Designing a minibinder against exosome component Rrp4

The target is exosome complex component Rrp4.

Target sequence: MPVLIKDRSMVTPGEAIAEGEYTIGSNVYKKEKQIISQVIGLVTIKDNHISVVSLKGKYFPRVGDLVIGKVTDVSLSSWVVDIESPYPGIIRSSSSLDRRFDPVRDQTRKIFDVGDIVVAKIFSFDRTRDPQLTLRNDNRSQSGPYLGKLTGGRVIKVSPSKIPRLIGRRGSMISTIKQYTNCRMIVGQNGCVWFKGNNFEDEFLVLQAIEKIDREAHTSGLTDRVKEFLEDKVKDRKPPTQNRKVEKPAEKKPAEEKKA

Starting binder sequence: MSKEELKEELFMEFLYLFQLYDPEDDPEEFAKSLMELVKDFAKAYGNEELEKLYEEIAEVREKYLKGEISDEELLIEIVKIIKEFEQ

This is the structural model for those sequences.
Amino acid sequence: MPVLIKDRSMVTPGEAIAEGEYTIGSNVYKKEKQIISQVIGLVTIKDNHISVVSLKGKYFPRVGDLVIGKVTDVSLSSWVVDIESPYPGIIRSSSSLDRRFDPVRDQTRKIFDVGDIVVAKIFSFDRTRDPQLTLRNDNRSQSGPYLGKLTGGRVIKVSPSKIPRLIGRRGSMISTIKQYTNCRMIVGQNGCVWFKGNNFEDEFLVLQAIEKIDREAHTSGLTDRVKEFLEDKVKDRKPPTQNRKVEKPAEKKPAEEKKA
Amino acid sequence: MSKEELKEELFMEFLYLFQLYDPEDDPEEFAKSLMELVKDFAKAYGNEELEKLYEEIAEVREKYLKGEISDEELLIEIVKIIKEFEQ
């Protein structure tokens, strides 16, 4: 069963990838005995299964990138992480943790399990193997970004091409969002954004700001418009109830409590 | 840098640039950005194949500017040119 285009190679619409009896996945179709790409993308051939991962809007791994992903598999010595790219990320217990791992005493599943959300850096990648992820910051600095498990909050996906606009020059855009929403935020260069606030309304404002940036990323003046949007939304929000303050001093926390 | 290493590095940078492409982006701007990337590689490494690559991309872009090919056709032809160079 001849393969005409190697695994992980680029293809264009109409190119024949292979001939013969293959099962097919995404973005390919069978015509006669040929498996043909429907899109511009990267070929994936595993066992007898052929698919194409579209390159449009996809994150392509780059060494040094901060990524957010979801653990999909756990072995005795590693974790497989979905990083929203054509290739999964790999964390190795022996070399990639910010602490020592004893293979006799420690269990990989107790550190991360399937479904856990992790922020990591890409340490190594080329077309011959999957991206290798690390939770260790450079020895040169103690002040690197947080790397590790993320708990609570929300993760949303933004086009990777728009992540630089979400961060802004010297972090100006993300700082503005954090300021007006009081949310913790971590932005993965793979397009995954994690945020966690004190309440739903603050987190909803983050989502609205991100949707605005995603929609308008190609325009000038975006930072000022996002700031105005957030200022308007904050002004329109119901302030903490004056009844609660009055209730606290007059009803719930009667004046007698405040006089104390 | 070997010829093989140069092609791999260029191809990896092309994939990164392609990732930055977005349906809302101007495909002509993508072509210009790629031409600048190839020009920078040609200047850094002094390679006649890179100069030819630049001219091939420029030719396709000129057809697009004349209205002879569509947005999608521009992108597909550029991808084909890069695939042939990388081989």
């Amino acid at each position: 069963m001849p393969v005409l285009i190697k695994d992980r190679s680029m293809v264009t619409p109409g190119e024949a990838i292979a001939e013969g009896e293959y099962t097919i996945g995404s973005n390919v179709y069978k015509k006669e005995k040929q498996i043909i790409s429907q899109v511009i993308g990267l070929v994936t051939i595993k066992d007898n299964h052929i698919s194409v991962v579209s390159l449009k809007g996809k994150y392509f791994p780059r060494v040094g990138d901060l990524v957010i992903g979801k653990v999909t598999d756990v072995s005795l010595s590693s974790w497989v992480v979905d990083i929203e790219s054509p290739y999964p990320g790999i964390i190795r217990s022996s070399s990639s943790l910010d602490r020592r791992f004893d293979p006799v005493r420690d269990q990989t599943r107790k550190i991360f399990d399937v479904g856990d959300i992790v922020v990591a850096k890409i340490f190594s990648f080329d077309r011959t193997r999957d991206p290798q992820l690390t939770l260790r910051n450079d020895n040169r600095s103690q002040s690197g970004p947080y790397l590790g498990k993320l708990t609570g909050g929300r993760v949303i996906k933004v086009s990777p091409s728009k992540i630089p606009r979400l961060i802004g020059r010297r972090g100006s855009m993300i700082s503005t969002i954090k300021q007006y929403t009081n949310c913790r935020m971590i932005v993965g260069q793979n397009g995954c954004v994690w945020f966690k606030g004190n309440n739903f309304e603050d987190e909803f404002l983050v989502l609205q700001a991100i949707e605005k940036i995603d929609r308008e990323a190609h325009t000038s003046g975006l930072t000022d418009r996002v700031k105005e949007f957030l200022e308007d939304k904050v002004k329109d929000r119901k302030p903490p109830t004056q009844n609660r303050k009055v209730e606290k001093p007059a009803e719930k926390k009667p004046a007698e409590e405040k006089k104390a | 840098m070997s010829k093989e290493e140069l092609k791999e590095e260029l191809f990896m940078e092309f994939l990164y640039l392609f990732q930055l492409y977005d349906p809302e982006d101007d495909p002509e701007e993508f072509a210009k950005s790629l031409m600048e990337l190839v020009k920078d590689f040609a200047k850094a490494y002094g390679n006649e194949e890179l100069e030819k690559l630049y001219e091939e991309i420029a030719e396709v872009r000129e057809k697009y500017l004349k209205g002879e090919i569509s947005d999608e056709e521009l992108l597909i032809e550029i991808v084909k040119i890069i695939k042939e160079f990388e081989q």

All structures and binding effects described here are computed predictions, not measurements.

What happens when the starting binder receives E24W, K83V and E86S?

Result: Predicted affinity is essentially unchanged, and the starting design is kept. In a binder loop, E24 has no stable contact, whereas tryptophan rests against target I40, L55 and K56. In helix 4, K83V gives up a salt bridge to target E15 and a hydrogen bond to the backbone of target M10, and E86S drops a salt bridge to target R127. The gains and losses may cancel.

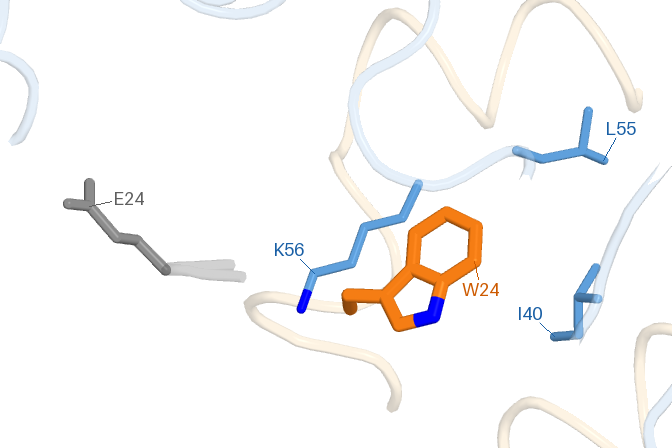
E24W near target I40, L55 and K56, with the old binder laid onto the new pose, the old side chain gray, the new one orange and target residues blue. Throughout, dashed lines are the polar contacts of just the one model drawn; only those that persist from model to model count as bonds in the text.

What about I76K, K83V and E86R, all in helix 4?

Result: This design is a far poorer predicted binder and is set aside. It has no reliable modelled pose, so only the old contacts offer clues. I76K puts a charge where isoleucine lay against target T12 and P13, and E86R turns the salt-bridge partner of target R127 into a like charge. Either could hurt, especially with the polar contacts of binder K83 also removed.

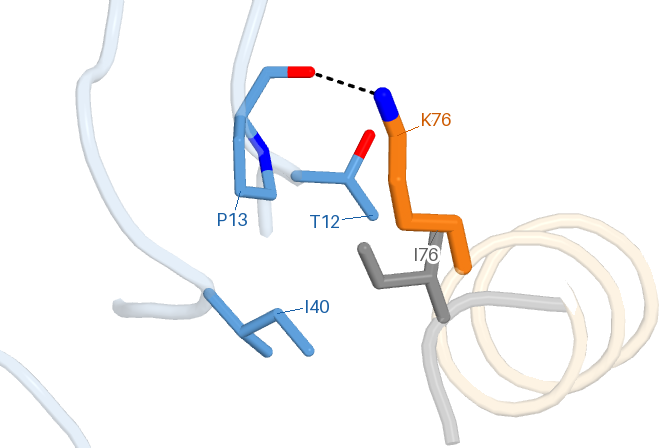
I76K with target T12, P13 and I40.

How does the binder respond to F11L, L15F and E24Q?

Result: The complex is predicted to be about as stable as before, so none is kept. In helix 1, the smaller L11 still meets target R127 but loses M10. The larger F15 keeps leucine's contacts with target M10 and F60 and adds L42, L55 and R127, while binder Q24 hydrogen-bonds to target K56. Reaching more of the target does not by itself improve the prediction.

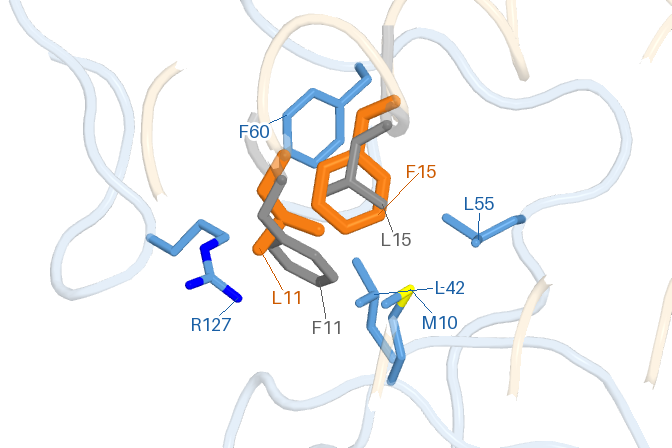
L15F and F11L with target M10, L42, L55, F60 and R127.

What do E13M, L15I and L75A do together?

Result: They are expected to reduce affinity sharply and are dropped. No trustworthy pose emerges. E13M removes the charge that paired with target R62, and L75A shortens a side chain that touched target I40. L15I stays hydrophobic, but branching near the backbone may fit less well against target M10 and F60. The blame cannot be assigned to any one substitution.

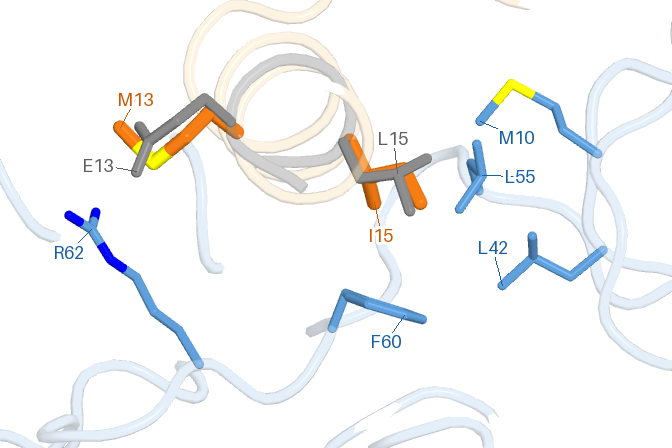
L15I and E13M with target M10, L42, L55, F60 and R62.

What does F11Y do on its own?

Result: Predicted binding holds level, and the starting design remains the best so far. Tyrosine adds a hydroxyl to the ring, which still lies against target R127 but here loses target M10. Both rings can sit along an arginine side chain, which may explain the tolerance.

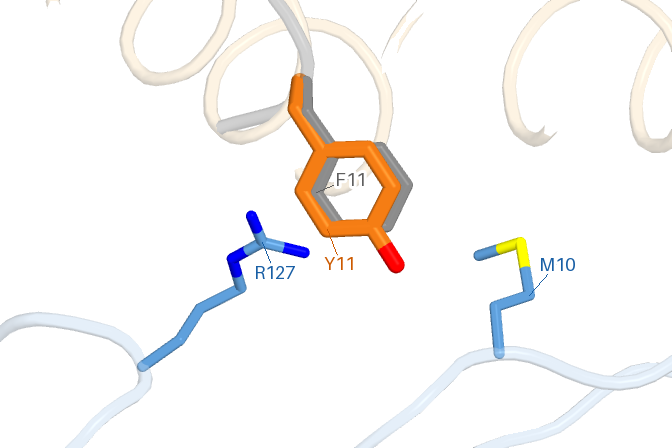
F11Y with target M10 and R127.

And E86L alone?

Result: There is no appreciable change in expected affinity, and the substitution is not kept. Leucine cannot form the salt bridge to target R127 and only grazes target M10. Binder E8, which also pairs with R127, now nestles against it. The bridge from binder position 86 therefore seems dispensable.

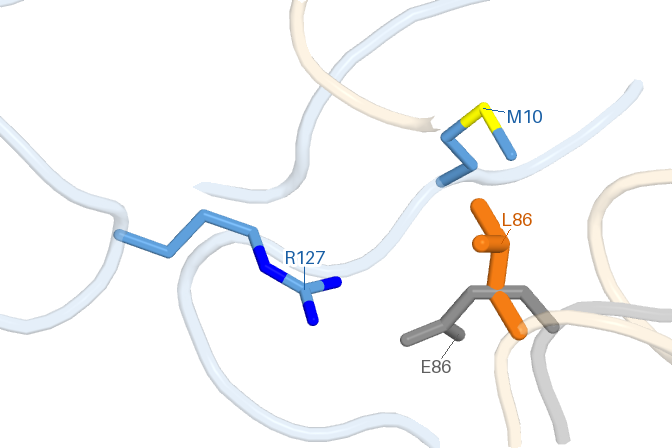
E86L with target M10 and R127.

What is the effect of pairing L20K with E72H?

Result: The pair is predicted to stabilize the complex, and this becomes the best design so far. The substituted residues do little to explain why. Binder position 20 only brushes target S161 as either leucine or lysine, and position 72 has no lasting contact before or after. The visible change is at binder Y16 in helix 1, which now lies against target F60 and P61 and hydrogen-bonds to the P61 backbone. The benefit may be indirect, through how this helix sits.

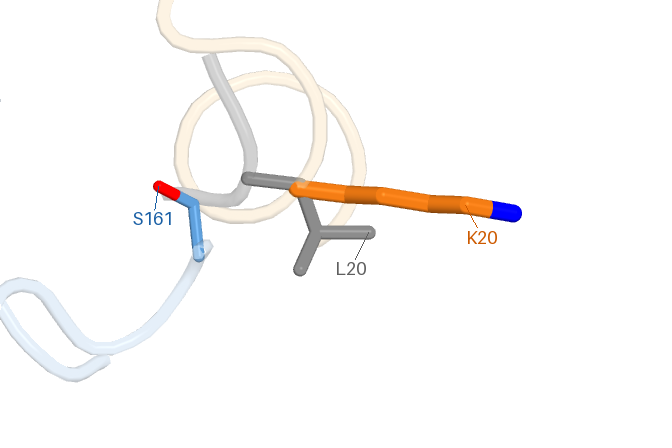
L20K with target S161.

With those carried forward, what do F11W, F14Y and I76M bring?

Result: A poorer predicted binder, which is discarded. W11 keeps target R127 but trades M10 for L42, Y14 loses the contact that phenylalanine made with M10, and M76 touches target P13 and I40 much as isoleucine did. Binder Y16 also loses target F60 and its hydrogen bond to P61. The larger rings may shift helix 1, though neither is tested alone.

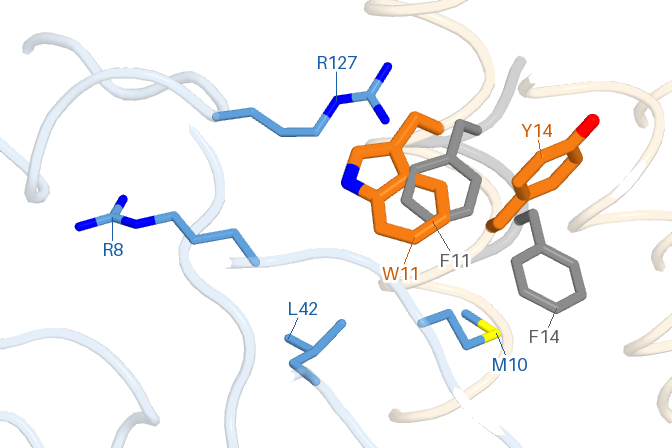
F11W and F14Y with target R8, M10, L42 and R127.

How does F11Y fare alongside F18Y and V79A?

Result: This combination is expected to enhance affinity, and all three join the best design so far. Y11 touches target M10 and R127, as phenylalanine did. Y18 keeps target L55 but leaves I40, while the smaller A79 keeps target M10 and I40 but leaves T12. Binder I82 now reaches M10, so perhaps alanine lets helix 4 settle differently. F11Y was neutral alone, which hints at the other substitutions or the combination, but the contacts give no clear explanation.

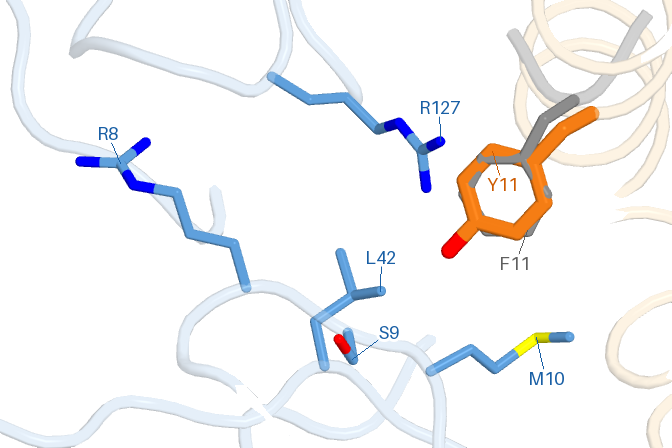
F11Y with target R8, S9, M10, L42 and R127.

What if binder I76 becomes valine?

Result: I76V leaves predicted affinity about where it was and is not adopted. Valine is one carbon smaller but still covers target P13 and I40. A compact, branched hydrophobic side chain appears sufficient for this patch.

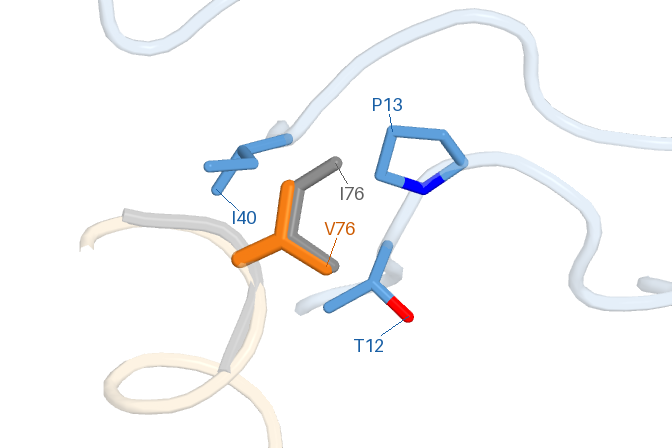
I76V with target T12, P13 and I40.

What does L15R do in helix 1?

Result: This single substitution is predicted to destabilize the complex severely, so leucine stays. Leucine sat against target L55 and F60, whereas arginine meets L42 and F60, bringing a charge into hydrophobic surroundings. Binder Y11 and F14 both lose target M10, and binder I76 loses target I40. The likely cost is a poorly accommodated charge and disturbed packing, which a new hydrogen bond from Y11 to the backbone of target R8 does not repay.

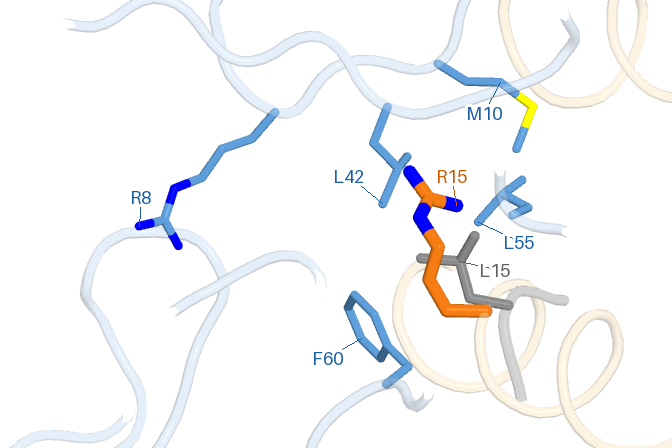
L15R with target R8, M10, L42, L55 and F60.

What comes of D26N, in a binder loop?

Result: The design is a better predicted binder and takes over as the best so far. Neither aspartate nor asparagine makes a stable target contact, but nearby binder D22 gains a hydrogen bond to the backbone of target G57. Removing a negative charge from this acidic loop may let it take a shape that brings D22 into reach.

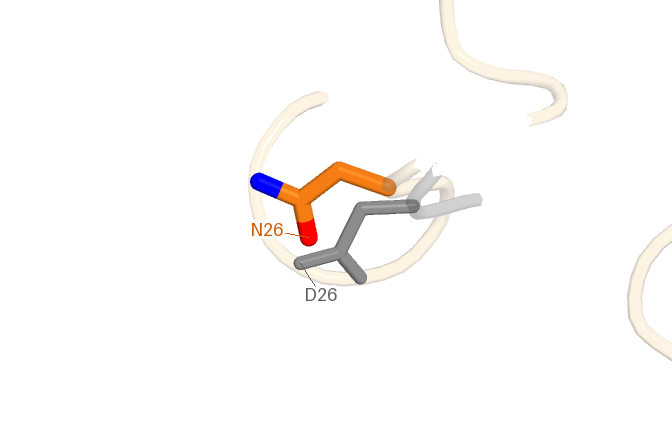
D26N, with no target residue close enough to be drawn.

Building on that, what do M12F, F14L and I82M do?

Result: Expected affinity falls steeply, and none is retained. F12 keeps methionine's contacts with target F60, F125 and R127 and adds D126. L14 still touches target M10, while M82 loses isoleucine's light contact with it. Elsewhere, binder A79 leaves M10 and binder D22 loses its hydrogen bond to target G57. A rigid ring may fit less well than flexible methionine, or the cover over M10 may be too thin; this design cannot separate the two.

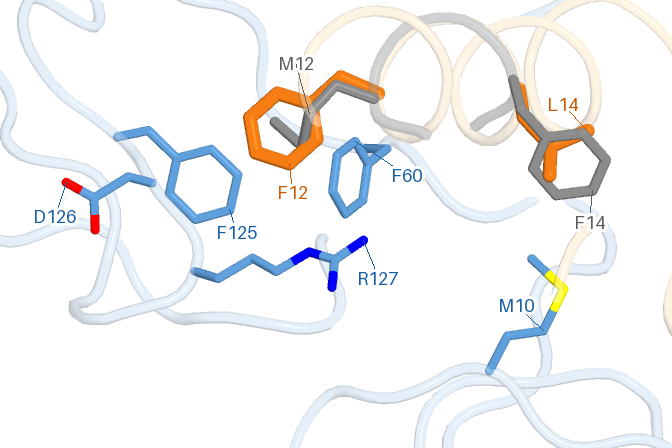
M12F and F14L with target M10, F60, F125, D126 and R127.

How do Q19G and K80Q affect the complex?

Result: They are predicted to destabilize it and are left out. Binder Q19 lay against target Y59 and P160 and hydrogen-bonded to the F60 backbone. Glycine only skims target K58 and P160, and it also tends to weaken helices. Binder Y16 loses its hold on target F60 and P61 too. Q80 keeps lysine's contact with target T12 and adds a hydrogen bond to it, so Q19G is the likelier cause.

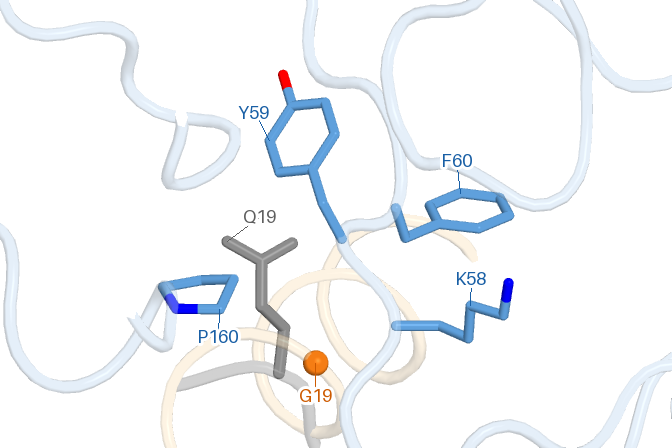
Q19G with target K58, Y59, F60 and P160.

What happens with E8S, near the start of helix 1?

Result: The design is neither a better nor a poorer predicted binder, and E8 stays. Serine gives up the salt bridge to target R127 and hardly reaches it, while binder E86 now also rests against that arginine. This mirrors E86L and suggests that either glutamate can go while the other remains.

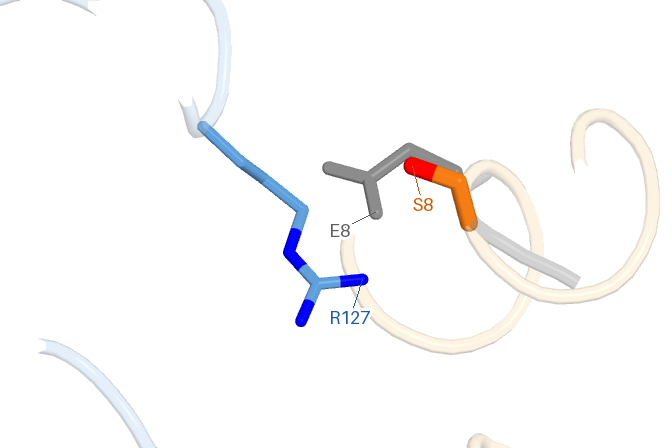
E8S with target R127.

What about reversing the earlier tyrosine with Y11F, together with K80R?

Result: Affinity is expected to stay much the same, so the best design so far stands. F11 meets target M10 and R127 just as tyrosine does, again suggesting that the hydroxyl matters little. R80 keeps target T12 and adds a hydrogen bond to the backbone of target P13, while binder A79 loses target M10.

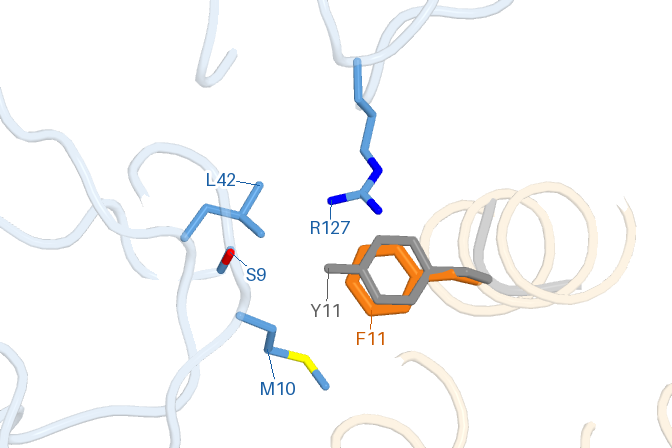
Y11F with target S9, M10, L42 and R127.

What follows from M12F, L15K and Y16F, all in helix 1?

Result: They yield a much poorer predicted binder, with no dependable pose, and are rejected. L15K places a charge where leucine met target L55 and F60, echoing L15R. Y16F removes the hydroxyl that presumably bonded to the backbone of target P61. M12F, which replaces the methionine lying against target F60, F125 and R127, appeared in another steep drop but is never tested alone.

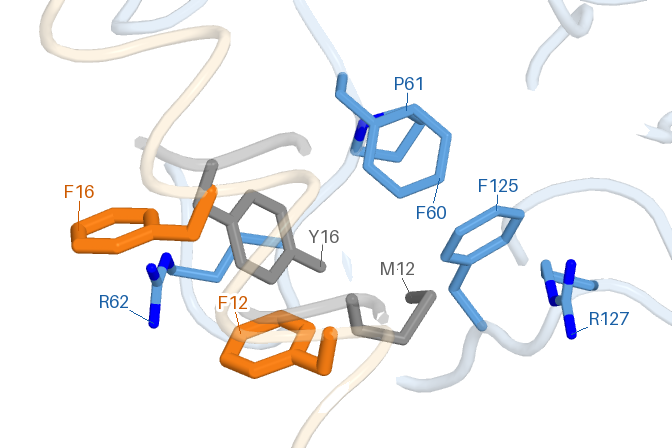
M12F and Y16F with target F60, P61, R62, F125 and R127, with the variant laid onto the earlier design's pose.

The best design overall carries F11Y, F18Y, L20K, D26N, E72H and V79A. It is a far better predicted binder than the starting design, and its interface is modelled with confidence.

Final binder sequence: MSKEELKEELYMEFLYLYQKYDPEDNPEEFAKSLMELVKDFAKAYGNEELEKLYEEIAEVREKYLKGEISDHELLIEIAKIIKEFEQ

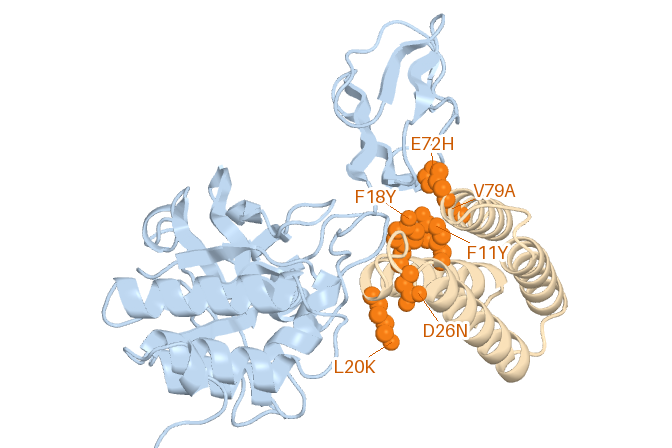
The whole final complex, with the target pale blue, the binder pale orange and side chains that differ from the start as orange spheres.

For this target, the predictions favor hydrophobic cover over Rrp4's M10, I40, L55 and F60. Binder helix 1 supplies much of it, with phenylalanine or tyrosine at 11, methionine at 12, phenylalanine at 14, leucine or possibly phenylalanine at 15, and tyrosine at 18. Helix 4 adds leucine at 75, isoleucine or valine at 76, and alanine at 79.

They also favor hydrogen bonds to the target's loop backbone, from binder Y16 to P61, Q19 to F60 and D22 to G57. Residues with little or no contact can matter, as with a neutral asparagine at binder position 26. Among the salt bridges, either of those from binder E8 and E86 to target R127 appears expendable alone, while those from binder E13 to target R62 and binder K83 to target E15 are never tested in isolation.

The clearest thing to avoid is a positive charge at binder position 15. Phenylalanine at 12, glycine at 19 and positive charges at 76 or 86 are also suspect, though each appears only alongside other substitutions.